Client: My target is RecR from Pseudomonas aeruginosa, a protein involved in recombinational DNA repair.

Its sequence is: MSFSPLIRQLIESLRILPGVGQKSAQRMALMLLERDRSGGLKLAQALTAAMEGVGHCRQCRTLSEEELCPQCADPRRDDSLLCVVEGPLDVFAVEQTGYRGRYFVLKGHLSPLDGLGPEAIGIPELEARIRDGAFSEVILATNPTVEGEATAHYIAQLLAGRGLTLSRIAHGVPLGGELELVDGGTLAHALAGRRPIS

The starting minibinder, 93 residues long, is: SKLEEIFEKMEAAFEKFEELVERIAEAVGDSEAGKKLYAKLLEIVEFYAQVFRQYYKNMVNNGDEDEEELREFGRRIVAAIARDLEIAIRQHQ

Structure prediction before any mutation:
Amino acid sequence: MSFSPLIRQLIESLRILPGVGQKSAQRMALMLLERDRSGGLKLAQALTAAMEGVGHCRQCRTLSEEELCPQCADPRRDDSLLCVVEGPLDVFAVEQTGYRGRYFVLKGHLSPLDGLGPEAIGIPELEARIRDGAFSEVILATNPTVEGEATAHYIAQLLAGRGLTLSRIAHGVPLGGELELVDGGTLAHALAGRRPIS
Amino acid sequence: SKLEEIFEKMEAAFEKFEELVERIAEAVGDSEAGKKLYAKLLEIVEFYAQVFRQYYKNMVNNGDEDEEELREFGRRIVAAIARDLEIAIRQHQ
């Protein structure tokens, strides 16, 4: 079966999204073309604006429309605490807990299968941030997965002996879960109950 | 102690994974591709084994005696090793 060139291109473009297969992309394309052309145009505009206008915060590396994200630009934040997370959505999750320290966003977690070592996920940049700052505690808030624990332990060993308090978020976040999927009350409890890691 | 029993069981499991990796290495031979597969499989086992050992050490250092937590983490470690070895072998083929 061949669609016309523009329809084919739209379908293939939609398939770049996770969870969108050929059948779903076809349904989405035809819905936009047949039922909501103005919505399709607004979607195209939003995509273009986001791809062009959203970068990464210079300090914490979360998604940001400005050079510094709102959290890093806020001078009232506690400069003695650094919370290390796997991705930008985890910043939103931790924010809901009332956390008032600073952030550092990795590019995921260590993975020997995928060949993702410390450099690939931004650990040298984390070291530089810590060297240049005045942090007294580093909170390792990577996901409570095997890979998140691996990443937390690697960072803890790397930072050992530098006069920093190193801590790991406590249980209450289900093993195998992701911080972004946990309600704010549960995450707040896990953060408050954080334990030393070495 | 119960935590030590779990730790010893996990060390035995890591040894069995290493034996499996050695048998796969013998089956694939000494080609450059075979040597790369062997190195990758061993790296996977060693990575997760070290993760488990550090997790255990941290529990002991904190006085945490939650046996079920350590058992569950151990099961997840074994599952991660098995998953990643299988994927790596498939990618070799």

What site does it occupy?

Consultant: The binder's second and third helices lie across target helices bearing Pro112, Leu113 and the stretch from Val146 to His153, and reach the loop around Leu175 and the C-terminal tail. Here, residues numbered above 100 are the target's, and the rest are the binder's. All the structures and effects we discuss are computed predictions, untested by experiment.

Client: Consider Ile77Val. Does it raise, lower, or preserve binding to the target?

Consultant: It raises predicted binding. Position 77, on the binder's third helix, rests against the target's Val146 with either side chain. Valine keeps the branched, hydrophobic character with one carbon fewer, so it may fit more comfortably, though the unchanged contact doesn't establish why. This candidate becomes the working design, on which the next swap is made.

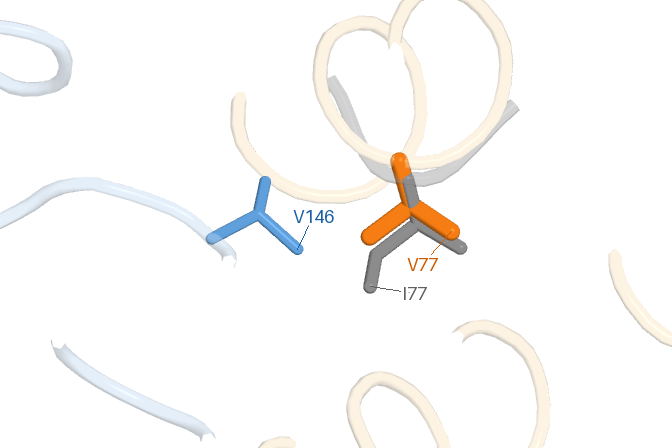
Ile77Val beside target Val146, with the old side chain gray, the new one orange and the target's residues blue. In every panel, a dashed line is a polar contact in that particular model; only those that persist from model to model count as bonds in the text.

Client: Is binding diminished in the candidate combining Tyr48Arg, Gln54Ser and Glu69Leu?

Consultant: Yes, predicted binding is greatly diminished. In the working design, Tyr48 on the second helix lies against the target's Val146 and hydrogen-bonds to Glu147. Gln54, further along, meets His153, and Glu69 on the third helix meets His171. After the swaps, the binder cannot be placed reliably on RecR. Disturbing those contacts together may be too much, but no single swap can be blamed, and none is kept.

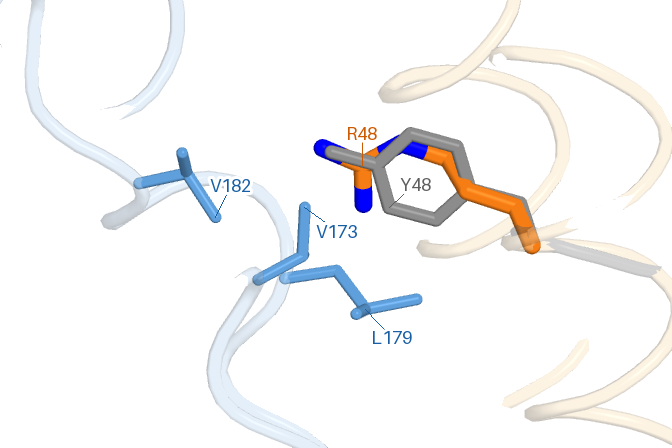
Tyr48Arg, with the earlier binder overlaid on the candidate's pose, and target Val173, Leu179 and Val182.

Client: Which direction does binding move with Lys40Val?

Consultant: Downward, in the prediction. Lys40, on the second helix, donates a hydrogen bond to the backbone of the target's Pro112. Valine is short, has no side-chain donor and makes no lasting contact. Binder Asn61 and Asn62 gain hydrogen bonds to the target's tail, but these apparently don't compensate. Lys40 stays.

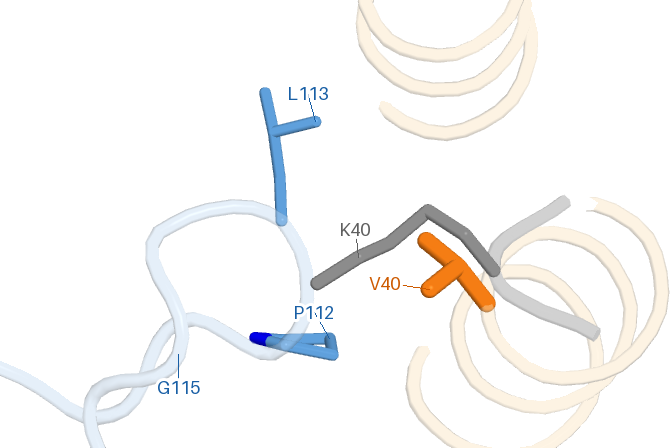
Lys40Val with target Pro112, Leu113 and Gly115.

Client: Does Gln54Arg make this binder stickier to the target?

Consultant: No, it is predicted to be less sticky. Arginine keeps glutamine's contact with the target's His153 and adds a hydrogen bond to Gln157, so the contacts don't explain the decline. Confining a longer, charged side chain may cost more than the bond returns. The working design keeps Gln54.

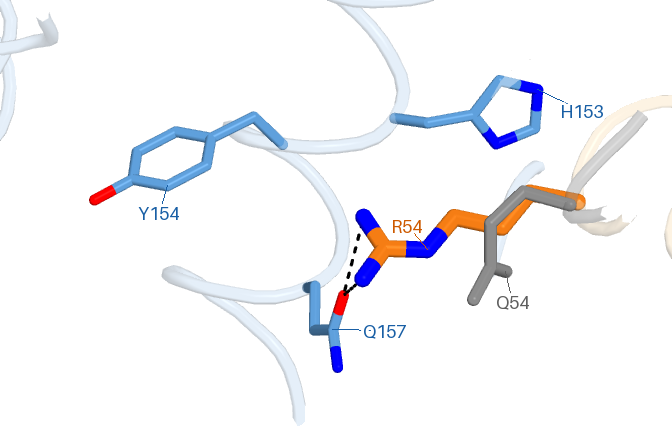
Gln54Arg with target His153, Tyr154 and Gln157.

Client: If we swap in Ile87Val, does the binder hold onto the target any differently?

Consultant: Not really; the modelled hold is about the same. Both side chains reach from the third helix to the target's Leu113, suggesting that isoleucine's extra carbon adds little. Contacts appear elsewhere, including a hydrogen bond from binder Tyr55 to His171, without a clear benefit. The swap is not carried forward.

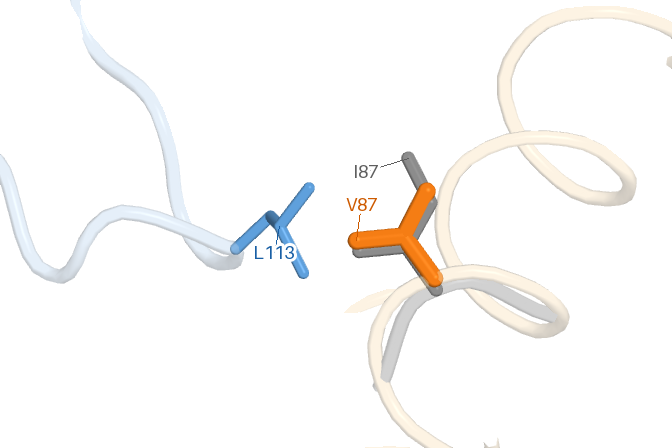
Ile87Val with target Leu113.

Client: Consider Tyr55Met. Does it raise, lower, or preserve binding?

Consultant: It lowers computed binding. Tyr55, on the second helix, lies against the target's Glu149, whereas methionine only grazes His153 and His171. Binder Asn58 and Asn62 also lose contacts with the tail, and Glu72 leaves the target's Leu175, despite gains around Leu113 and Glu147. The rigid ring may help seat this end of the interface in a way a flexible chain cannot. Tyr55 stays.

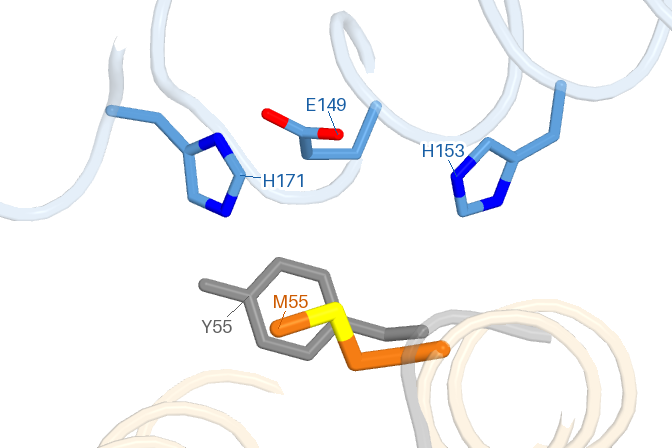
Tyr55Met with target Glu149, His153 and His171.

Client: Is binding diminished in the Ile87Met candidate?

Consultant: No, it is predicted to be essentially unchanged. Methionine meets the target's Leu113 as isoleucine and valine do, so this contact seems undemanding about side-chain shape. The working design retains Ile87.

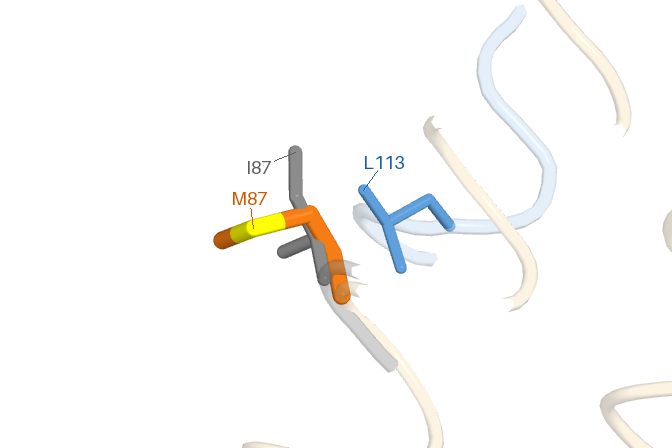
Ile87Met with target Leu113.

Client: Which direction does binding move with Tyr55Leu, Asp84Val and Ala88Phe together?

Consultant: Sharply downward, by prediction. Beforehand, Tyr55 meets the target's Glu149, while on the third helix Asp84 rests on Leu113 and Ala88 just brushes it. Asp84 also sits near the target's Glu147, so removing its negative charge might look helpful. But this candidate has no dependable bound arrangement from which to read new contacts. Losing the ring at 55 or crowding Leu113 could be responsible; the effects can't be separated. All three swaps are dropped.

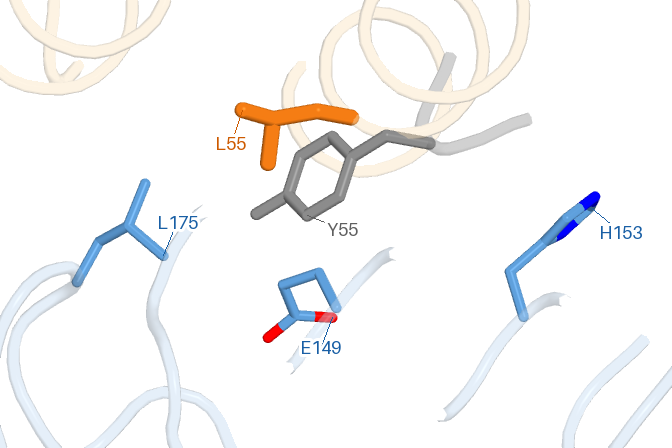
Tyr55Leu with target Glu149, His153 and Leu175.

Client: Does Asn58Ser make the binder stickier?

Consultant: No, it is expected to be about equally sticky. Asn58, late in the second helix, touches the target's Ile197 and hydrogen-bonds to the backbone of Ser198. The shorter serine scarcely reaches Ser198, and binder Asn62 loses its bond to Pro196. Gains elsewhere, including a bond from Gln54 to the target's Gln157, may offset that. Asn58 is retained.

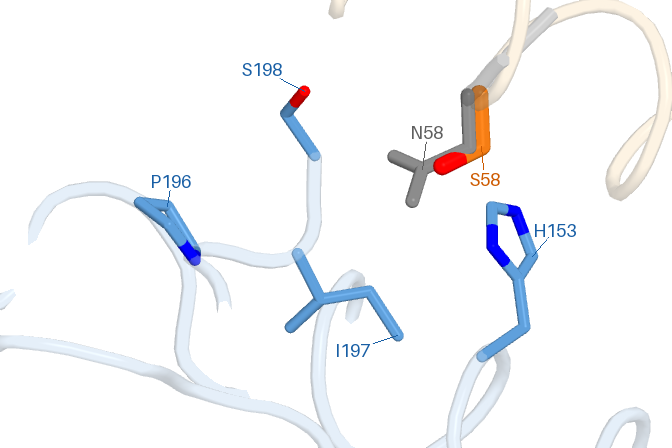
Asn58Ser with target His153, Pro196, Ile197 and Ser198.

Client: If we swap in Gln91Arg, does the binder hold on any differently?

Consultant: Yes, it is predicted to hold on slightly better. Gln91, near the end of the third helix, makes only glancing contact with the target's Leu113. Arginine lies against that leucine and forms a salt bridge with Asp114. A long chain with a positive tip plausibly suits a hydrophobic residue next to an acidic one. Arg91 joins Val77 in the working design.

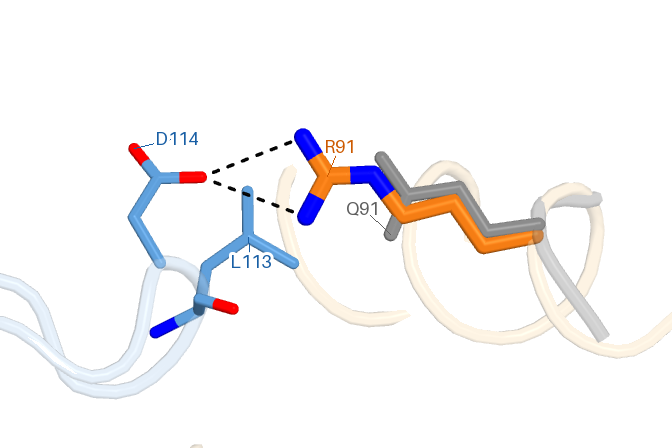
Gln91Arg with target Leu113 and Asp114.

Client: Consider Val77Tyr. Does it raise, lower, or preserve binding?

Consultant: It lowers predicted binding by a large margin. Tyrosine still contacts the target's Val146, but the interface rearranges: binder Ile44 leaves Pro112 and Asn62 loses its bond to Pro196, while new contacts form with Glu149, His171 and Ser198. With valine ahead of isoleucine and tyrosine far behind valine, I infer that space here is limited. Val77 stays.

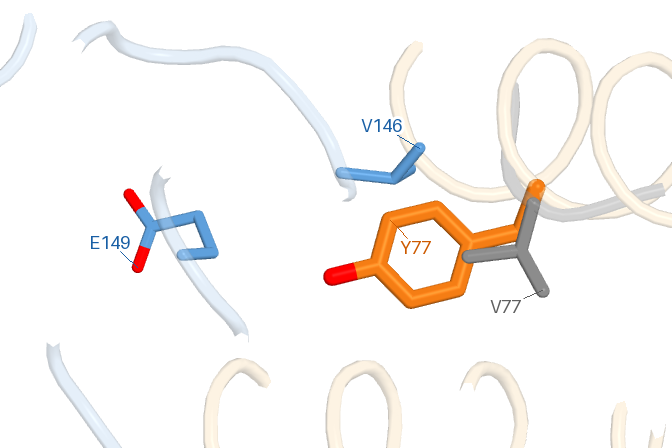
Val77Tyr with target Val146 and Glu149.

Client: Is binding diminished in the candidate carrying Asp30Glu, Gln50Trp and Val51Thr?

Consultant: No; predicted binding is enhanced. Position 30, in a binder loop, has no persistent target contact either way. On the second helix, Gln50 has none either, but tryptophan spreads across the target's Ala150, His153 and Tyr154. Next door, Val51 touches Val146 and Ala150, and threonine keeps only Ala150. Binder Gln54 and Asn58 gain hydrogen bonds to Gln157 and Pro196, while Ile44 loses Pro112. The broad aromatic surface is a tempting explanation, but no candidate isolates it. All three swaps enter the working design.

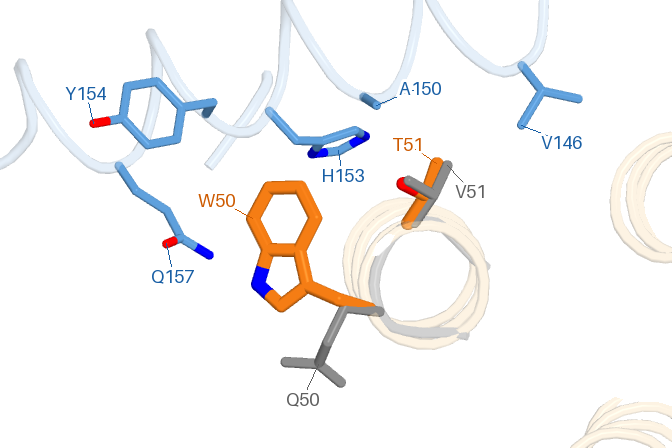
Gln50Trp and Val51Thr with target Val146, Ala150, His153, Tyr154 and Gln157.

Client: Which direction does binding move with Ala80Glu?

Consultant: Nowhere; computed binding stays about flat. Ala80, on the third helix, hardly reaches the target's Glu147. Glutamate gains contact with Val146 but brings a negative charge close to Glu147, which loses its salt bridge with binder Arg83 and its packing against Tyr48. The gains and losses may cancel. Ala80 remains.

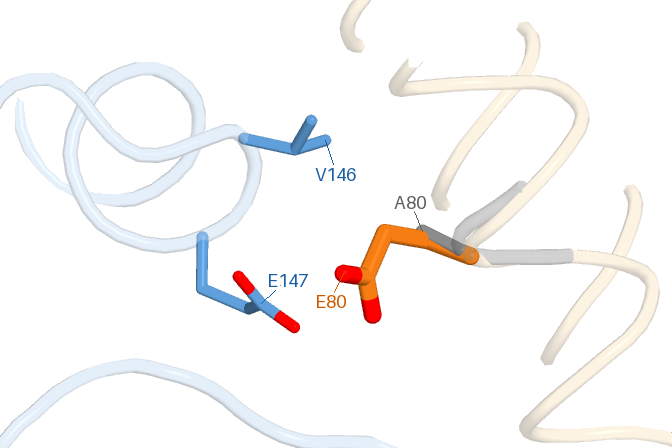
Ala80Glu with target Val146 and Glu147.

Client: Do Lys35Arg, Met59Tyr and Ile87Glu together make the binder stickier?

Consultant: No, about equally sticky, as modelled. Positions 35 and 59, on the second helix, have no regular contact with RecR before or after. Glu87 still leans on the target's Leu113, presumably through the nonpolar part of its side chain, which fits the tolerance seen there already. Binder Ile44 regains Pro112, while Tyr55 loses its hydrogen bond to His171. These swaps are left out.

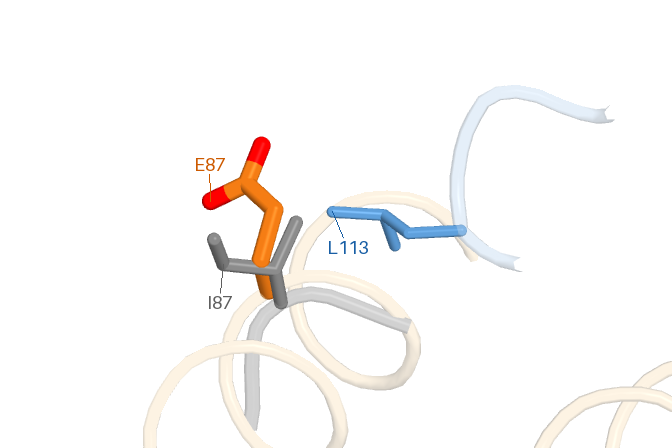
Ile87Glu with target Leu113.

Client: Which design comes out best overall?

Consultant: The one carrying Asp30Glu, Gln50Trp, Val51Thr, Ile77Val and Gln91Arg. Its predicted binding is far better than the starting design's, and its interface is modelled with confidence.

Its sequence is: SKLEEIFEKMEAAFEKFEELVERIAEAVGESEAGKKLYAKLLEIVEFYAWTFRQYYKNMVNNGDEDEEELREFGRRVVAAIARDLEIAIRRHQ

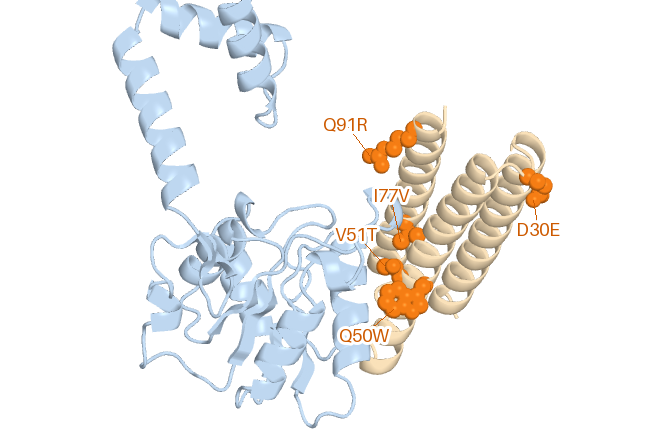
The whole final complex, with the target pale blue, the binder pale orange and side chains that differ from the start as orange spheres.

Client: So what does this target want from a binder?

Consultant: The predictions favor a nonpolar core bordered by polar contacts. In that core, binder Phe47 covers the target's Leu110, Pro112 and Ala150, while Tyr48 and Phe73 meet Val146, although none of the three is varied alone. Single swaps support a compact valine at 77 against Val146, lysine at 40 reaching the Pro112 backbone, glutamine at 54 beside His153 and tyrosine at 55 against Glu149. Arginine at 91, pairing with Asp114, adds a little. Tryptophan at 50, over Ala150, His153 and Tyr154, is favored as part of a set with Thr51 and Glu30.

Binder position 87 accepts varied side chains, and 58 tolerates serine. Glutamate at 80, near the target's Glu147, brings no net gain. The predictions argue against a bulky ring at 77, a short nonpolar residue at 40, arginine at 54 and giving up the ring at 55.